# Fitting a minibinder to a bacterial 2Fe-2S protein

An acidic protein surface poses a chemical problem: its charged and polar groups are already well served by water, and a binder must repay the cost of displacing it. On this bacterial 2Fe-2S iron-sulfur cluster-binding protein, the site combined an acidic helical stretch with cysteine-bearing loops and a terminal arginine. Every binding effect described here is a prediction from modeled structures, with nothing measured.

Target: MTKVTYHSPTGSDVTLDVPPGVSIMQAAVKGGVDGILADCGGQRQCATCHVYVPEQYADQLPPMSEDEDDMLEITACERTDRSRLSCQLVMNDDIDHIDVELPEHQR

Starting minibinder, 91 residues: SIRRYLRRLVESFSKADKRELKRETRRFIAENGIENITALNGFFYQRMKRILKKRGRSTDRLRRVFRKMLRMPDSKMRRIIFALVKLVLNQ

This is the structural model for those sequences.
């Protein structure tokens, strides 16, 4: 289980326990976290699950695919070096805890 | 206008690229339906970007257009996306 903390732009935080094989987006939708949309239904072809991930976690995360890189160009909020699509961030047993920051809006 | 730009863009693609885009669009809709307009938005961006890059054409305007569409109200975005689907399938 990985503990994932979702930091809202309003300062509210939610922490969920996320099993291996489950994405940060999937856990957020199931757990009722506001600010992440599952418009793709897990198909990884929408830009509405954008999150910012602190650099300290970068080495623990799956590498960014070309498809994810393309989609990050059209997210509603600004792309930064910390931007990822949360549907691509699948948890595993090597990660105890990760923080993600939610953008102001997905649309 | 965005609809005029997308029409001109699709019409500018080679016959082979149009045929492949049409086939991929049919497959995407068969697998995902037509109601998820944000997924269709991402799908078209990815595929049309690949066509432009393969042909050495700039992708900057395509990016700006699809980002702007994502930020539209759903009713307006839906009208543009459905027009694009119709255009592509009629190629």

The starting binder laid helix 3 against the target's acidic stretch, including D67, D70 and E73, and helix 4 along target I74 to A76. Each candidate carried a single binder mutation and was compared with the baseline, the best design up to that point.

## G42T

G42T was predicted to be strongly deleterious. This helix 3 glycine had lain just within reach of target Q45, M71 and I74, and with threonine the complex could not be modeled reliably. There was probably too little room for a branched side chain.

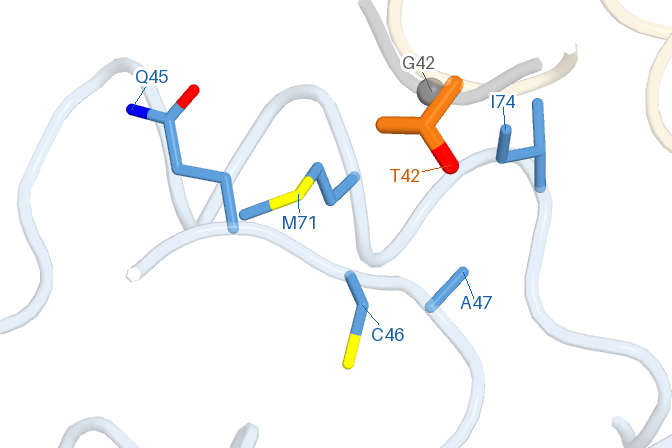
G42T near target Q45, M71 and I74, with the old side chain gray, the new one orange and target residues blue. The close-ups each come from a single predicted structure, whose polar contacts are dashed; the text goes by what most predictions agree on, which may be fewer bonds.

## T38Y

The T38Y candidate was inferior by the score. On helix 3, threonine had hydrogen-bonded to target D39 and rested against D39 and R107. Tyrosine bonded to and packed against R107 but gave up D39, while binder L70 lost its packing on target T75 and R107. The ring apparently disturbed more than it added.

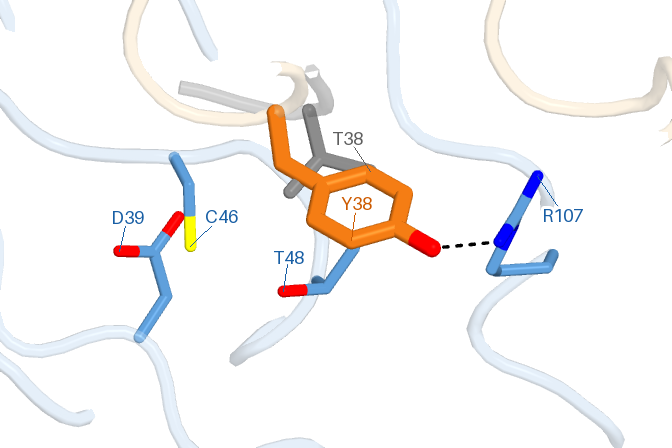
T38Y with target D39, C46, T48 and R107.

## T38R

Arginine at the same position, T38R, was computed to be highly unfavorable, and no dependable binding arrangement emerged. A positive charge might suit target D39, but target R107 was also close. Both substitutions suggested a need for a small side chain here.

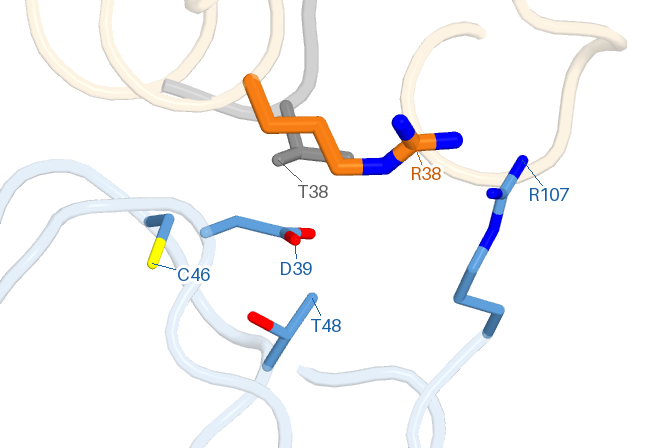
T38R with target D39, C46, T48 and R107.

## R67T

R67T, on helix 4, was predicted to be deleterious. Arginine had lain across target I74 and hydrogen-bonded to the backbone of T75 and A76. The much shorter threonine only grazed that stretch, and binder Y45 also stopped packing against target D70.

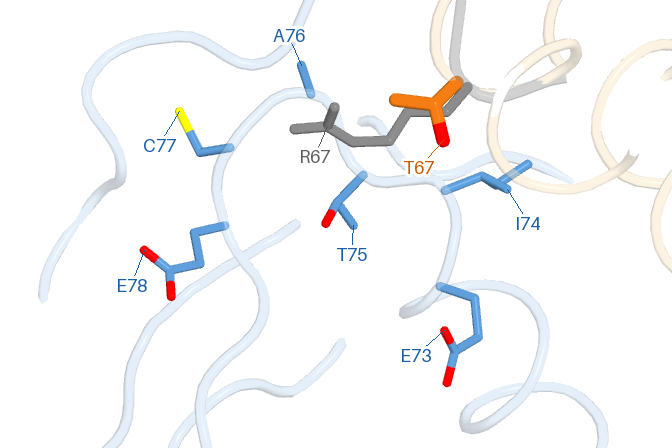
R67T beside target residues E73 through E78.

## N41D

N41D on helix 3 was computed to be unfavorable. Both side chains merely brushed target I74, so the contacts offered no explanation. Adding negative charge near an acidic surface was a possible cause.

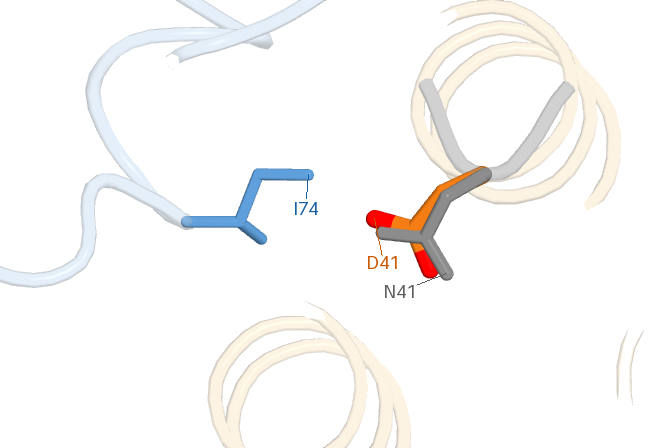
N41D beside target I74.

## Q46N

Shortening a helix 3 glutamine with Q46N gave a candidate inferior by the score. Glutamine had hydrogen-bonded to the backbone of target D67 and packed against M71. Asparagine offered the same amide but made only glancing contacts, suggesting that reach mattered.

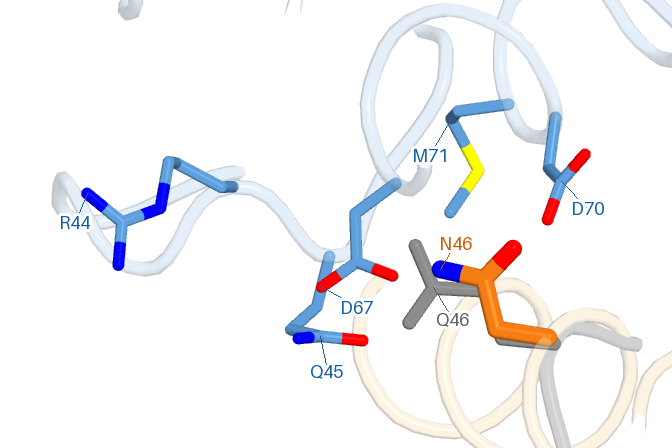
Q46N with target R44, Q45, D67, D70 and M71.

## L70V

L70V was predicted to be neutral, and the baseline stood. Valine lost the packing that this helix 4 leucine had made against target T75 and R107, but the binder's backbone hydrogen bond to R107 survived. Leucine's packing seemed to contribute little.

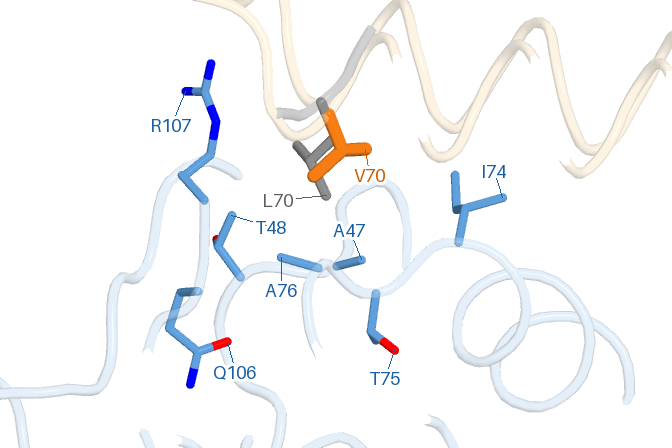
L70V with target A47, T75, A76, Q106 and R107.

## R67I

The R67I mutation was computed to be unfavorable. Isoleucine preserved the packing on target I74 but could not hydrogen-bond to the T75 and A76 backbone, and binder Y45 again lost its packing on target D70. Hydrophobic contact alone appeared insufficient to replace arginine.

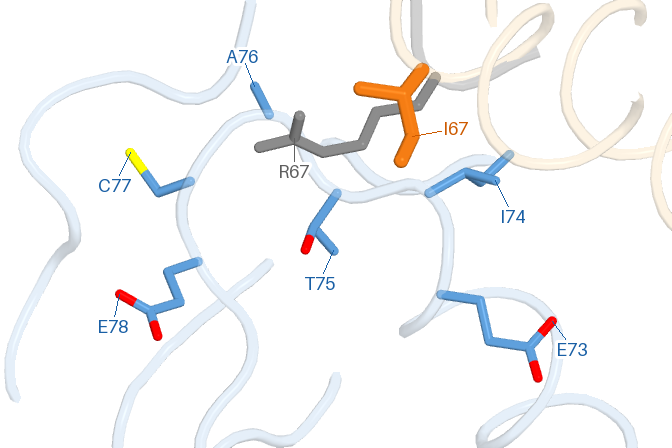
R67I beside target residues E73 through E78.

## L70H

L70H was predicted to be beneficial and became the baseline. Histidine kept leucine's packing on target T75 and the backbone bond to R107, reached A47 and A76, and added a hydrogen bond to the backbone of Q106. A compact, polar ring plausibly suited a spot lined with both small side chains and exposed backbone. The gain came even though binder F66 no longer packed on target I74.

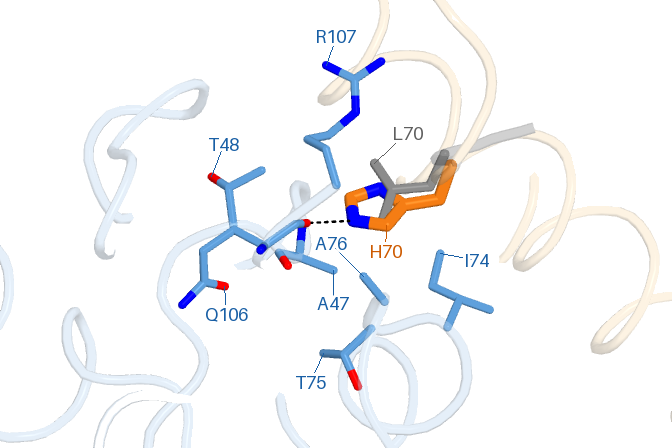
L70H with target A47, T75, A76, Q106 and R107.

## Y45F

On the L70H baseline, Y45F was essentially tied by the score and was not kept. Phenylalanine covered target D70, E73 and I74 just as the helix 3 tyrosine had, so the hydroxyl looked dispensable.

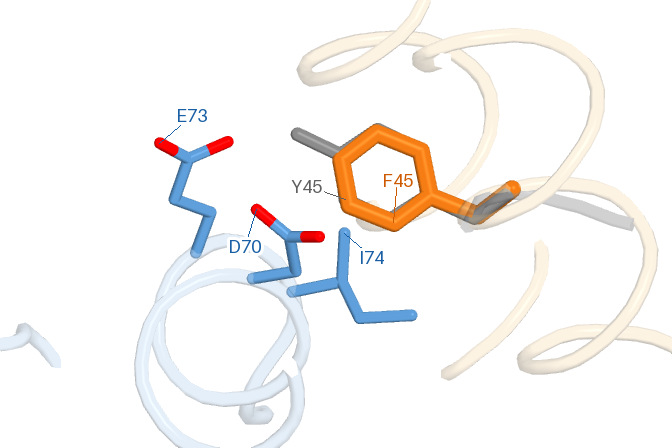
Y45F against target D70, E73 and I74.

## R47Q

R47Q was computed to make little difference. This helix 3 arginine had only skimmed target Q45, and glutamine made no lasting contact. The charge apparently did little for the interface.

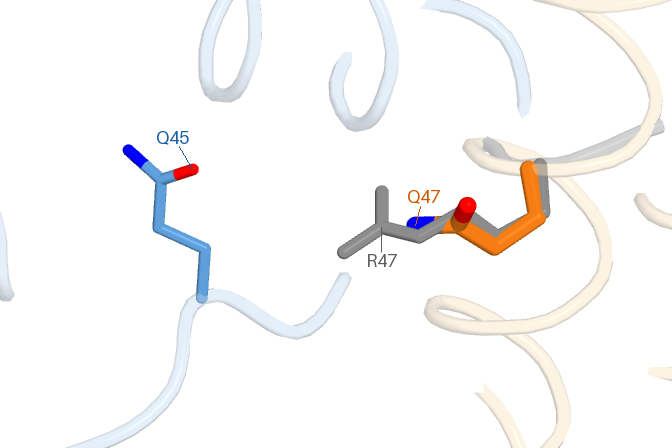
R47Q near target Q45.

## Q46W

Q46W was predicted to be deleterious. In the baseline, glutamine hydrogen-bonded to the backbone of target R44 and D67 and packed on M71. Tryptophan lost these interactions and only brushed target D67 and D70. Like asparagine, it seemed unable to put a polar group where glutamine did.

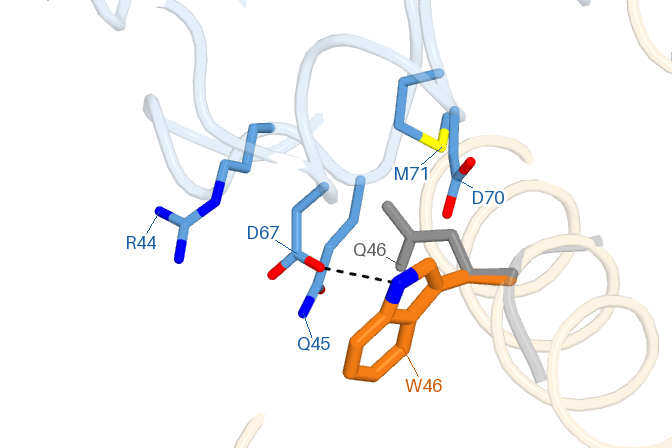
Q46W with target R44, Q45, D67, D70 and M71.

## M77R

M77R, on helix 5, was inferior by the score. Methionine had sat at the edge of target R107, and arginine brought a second positive charge close to it. Binder H70 also lost its backbone hydrogen bond to R107, consistent with repulsion unsettling that region.

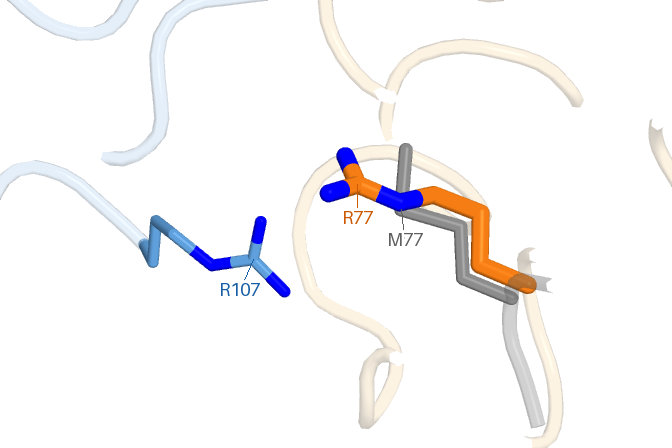
M77R near target R107.

## F43W

Enlarging a helix 3 ring with F43W was predicted to be neutral. Phenylalanine had made only marginal contact with target Q45, and tryptophan found no consistent partner, so the extra surface went unused.

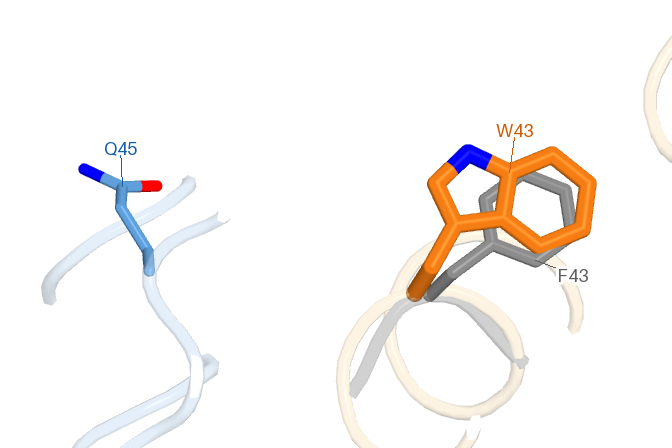
F43W near target Q45.

## D74E

D74E was computed to be strongly unfavorable. The helix 5 aspartate had formed a salt bridge with target R107, which glutamate hardly reached despite its greater length. New packing between binder Q46 and target D67 did not compensate. With the charge unchanged, geometry was the likely cause.

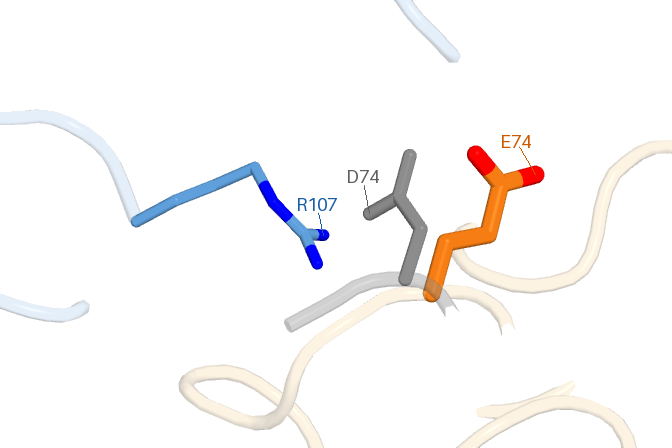
D74E beside target R107.

## H70Y

The H70Y candidate was far inferior by the score. Tyrosine kept the packing on target A47 and the backbone bond to R107, but traded T75 and A76 for T48 and I74 and lost the hydrogen bond to Q106. Since even valine had been tolerated in place of leucine, the larger ring probably fit poorly, beyond losing a bond.

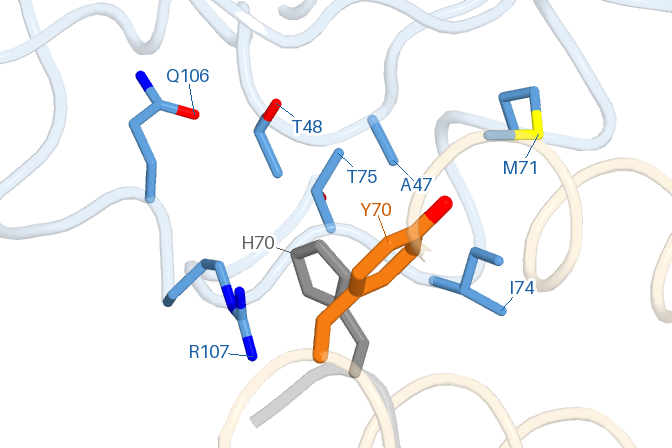
H70Y with target A47, T48, I74, T75, Q106 and R107.

## Y45R

Y45R was predicted to be severely deleterious. Tyrosine had covered target D70, E73 and I74, whereas the arginine candidate yielded no trustworthy complex. Given that phenylalanine had served equally well, a flat aromatic face seemed more useful here than a charge complementary to the nearby acids.

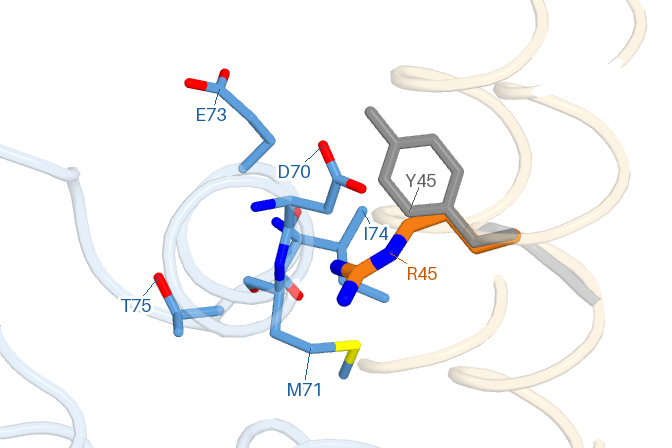
Y45R laid onto the earlier design's pose, with target D70, E73 and I74.

## F43Y

F43Y was computed to be neither favorable nor unfavorable. Like tryptophan, tyrosine lost the faint contact with target Q45 and formed no stable replacement, again suggesting a peripheral position.

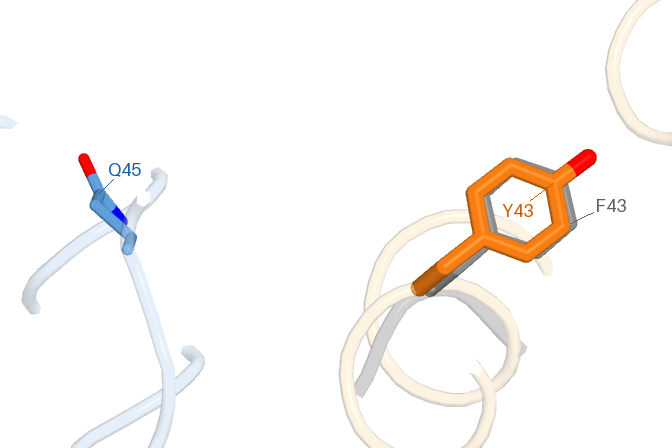
F43Y near target Q45.

## A39M

A39M was superior by the score and was carried forward. The helix 3 alanine had only just reached target C40, Q45 and C46, whereas methionine packed against C40 and Q43. Its flexible, nonpolar chain probably filled unused space along this loop.

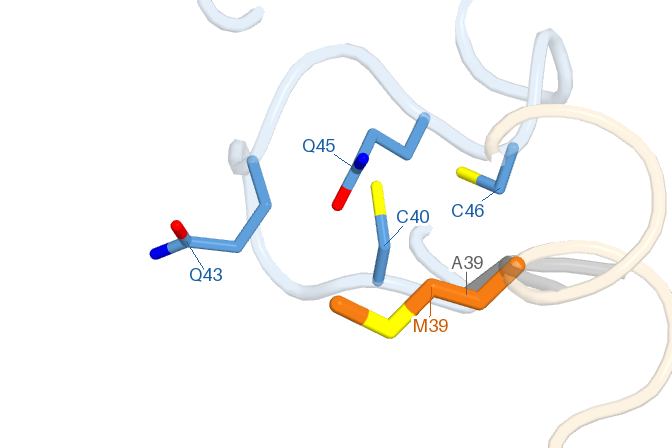
A39M with target C40, Q43, Q45 and C46.

## The resulting design

The best design combined L70H and A39M. It was predicted to be far superior to the start, and its interface was modeled with confidence.

Final sequence: SIRRYLRRLVESFSKADKRELKRETRRFIAENGIENITMLNGFFYQRMKRILKKRGRSTDRLRRVFRKMHRMPDSKMRRIIFALVKLVLNQ

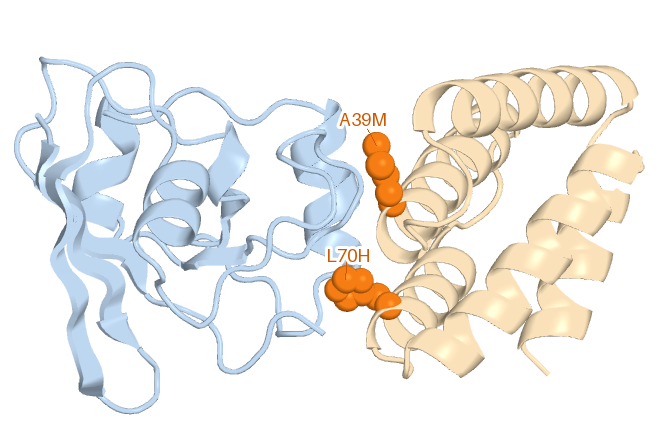
The final complex, with the target pale blue, the binder pale orange and the side chains that differ from the start as orange spheres.

## What this target wants from a binder

On binder helix 3, the predictions favored a small hydrogen-bonding threonine at 38 facing target D39, methionine at 39 against the target's C40 loop, and glycine at 42. Position 45 called for tyrosine or phenylalanine over target D70, E73 and I74, and position 46 for glutamine's reach to the target backbone. Positions 43 and 47 tolerated the changes tried.

On helices 4 and 5, they favored side chains with well-placed polar ends: arginine at 67 for the backbone of target T75 and A76, histidine at 70 for that of target Q106, and aspartate at 74 for the salt bridge to target R107.

The predictions argued against bulk at binder 38, branching at 42, tyrosine at 70, an acid at 41, and arginine at 45 or 77. They also disfavored shortening 46 or 67 and lengthening 74. Even on this acidic surface, the modeled gains came with better packing and backbone hydrogen bonding, while every added arginine was predicted to be deleterious.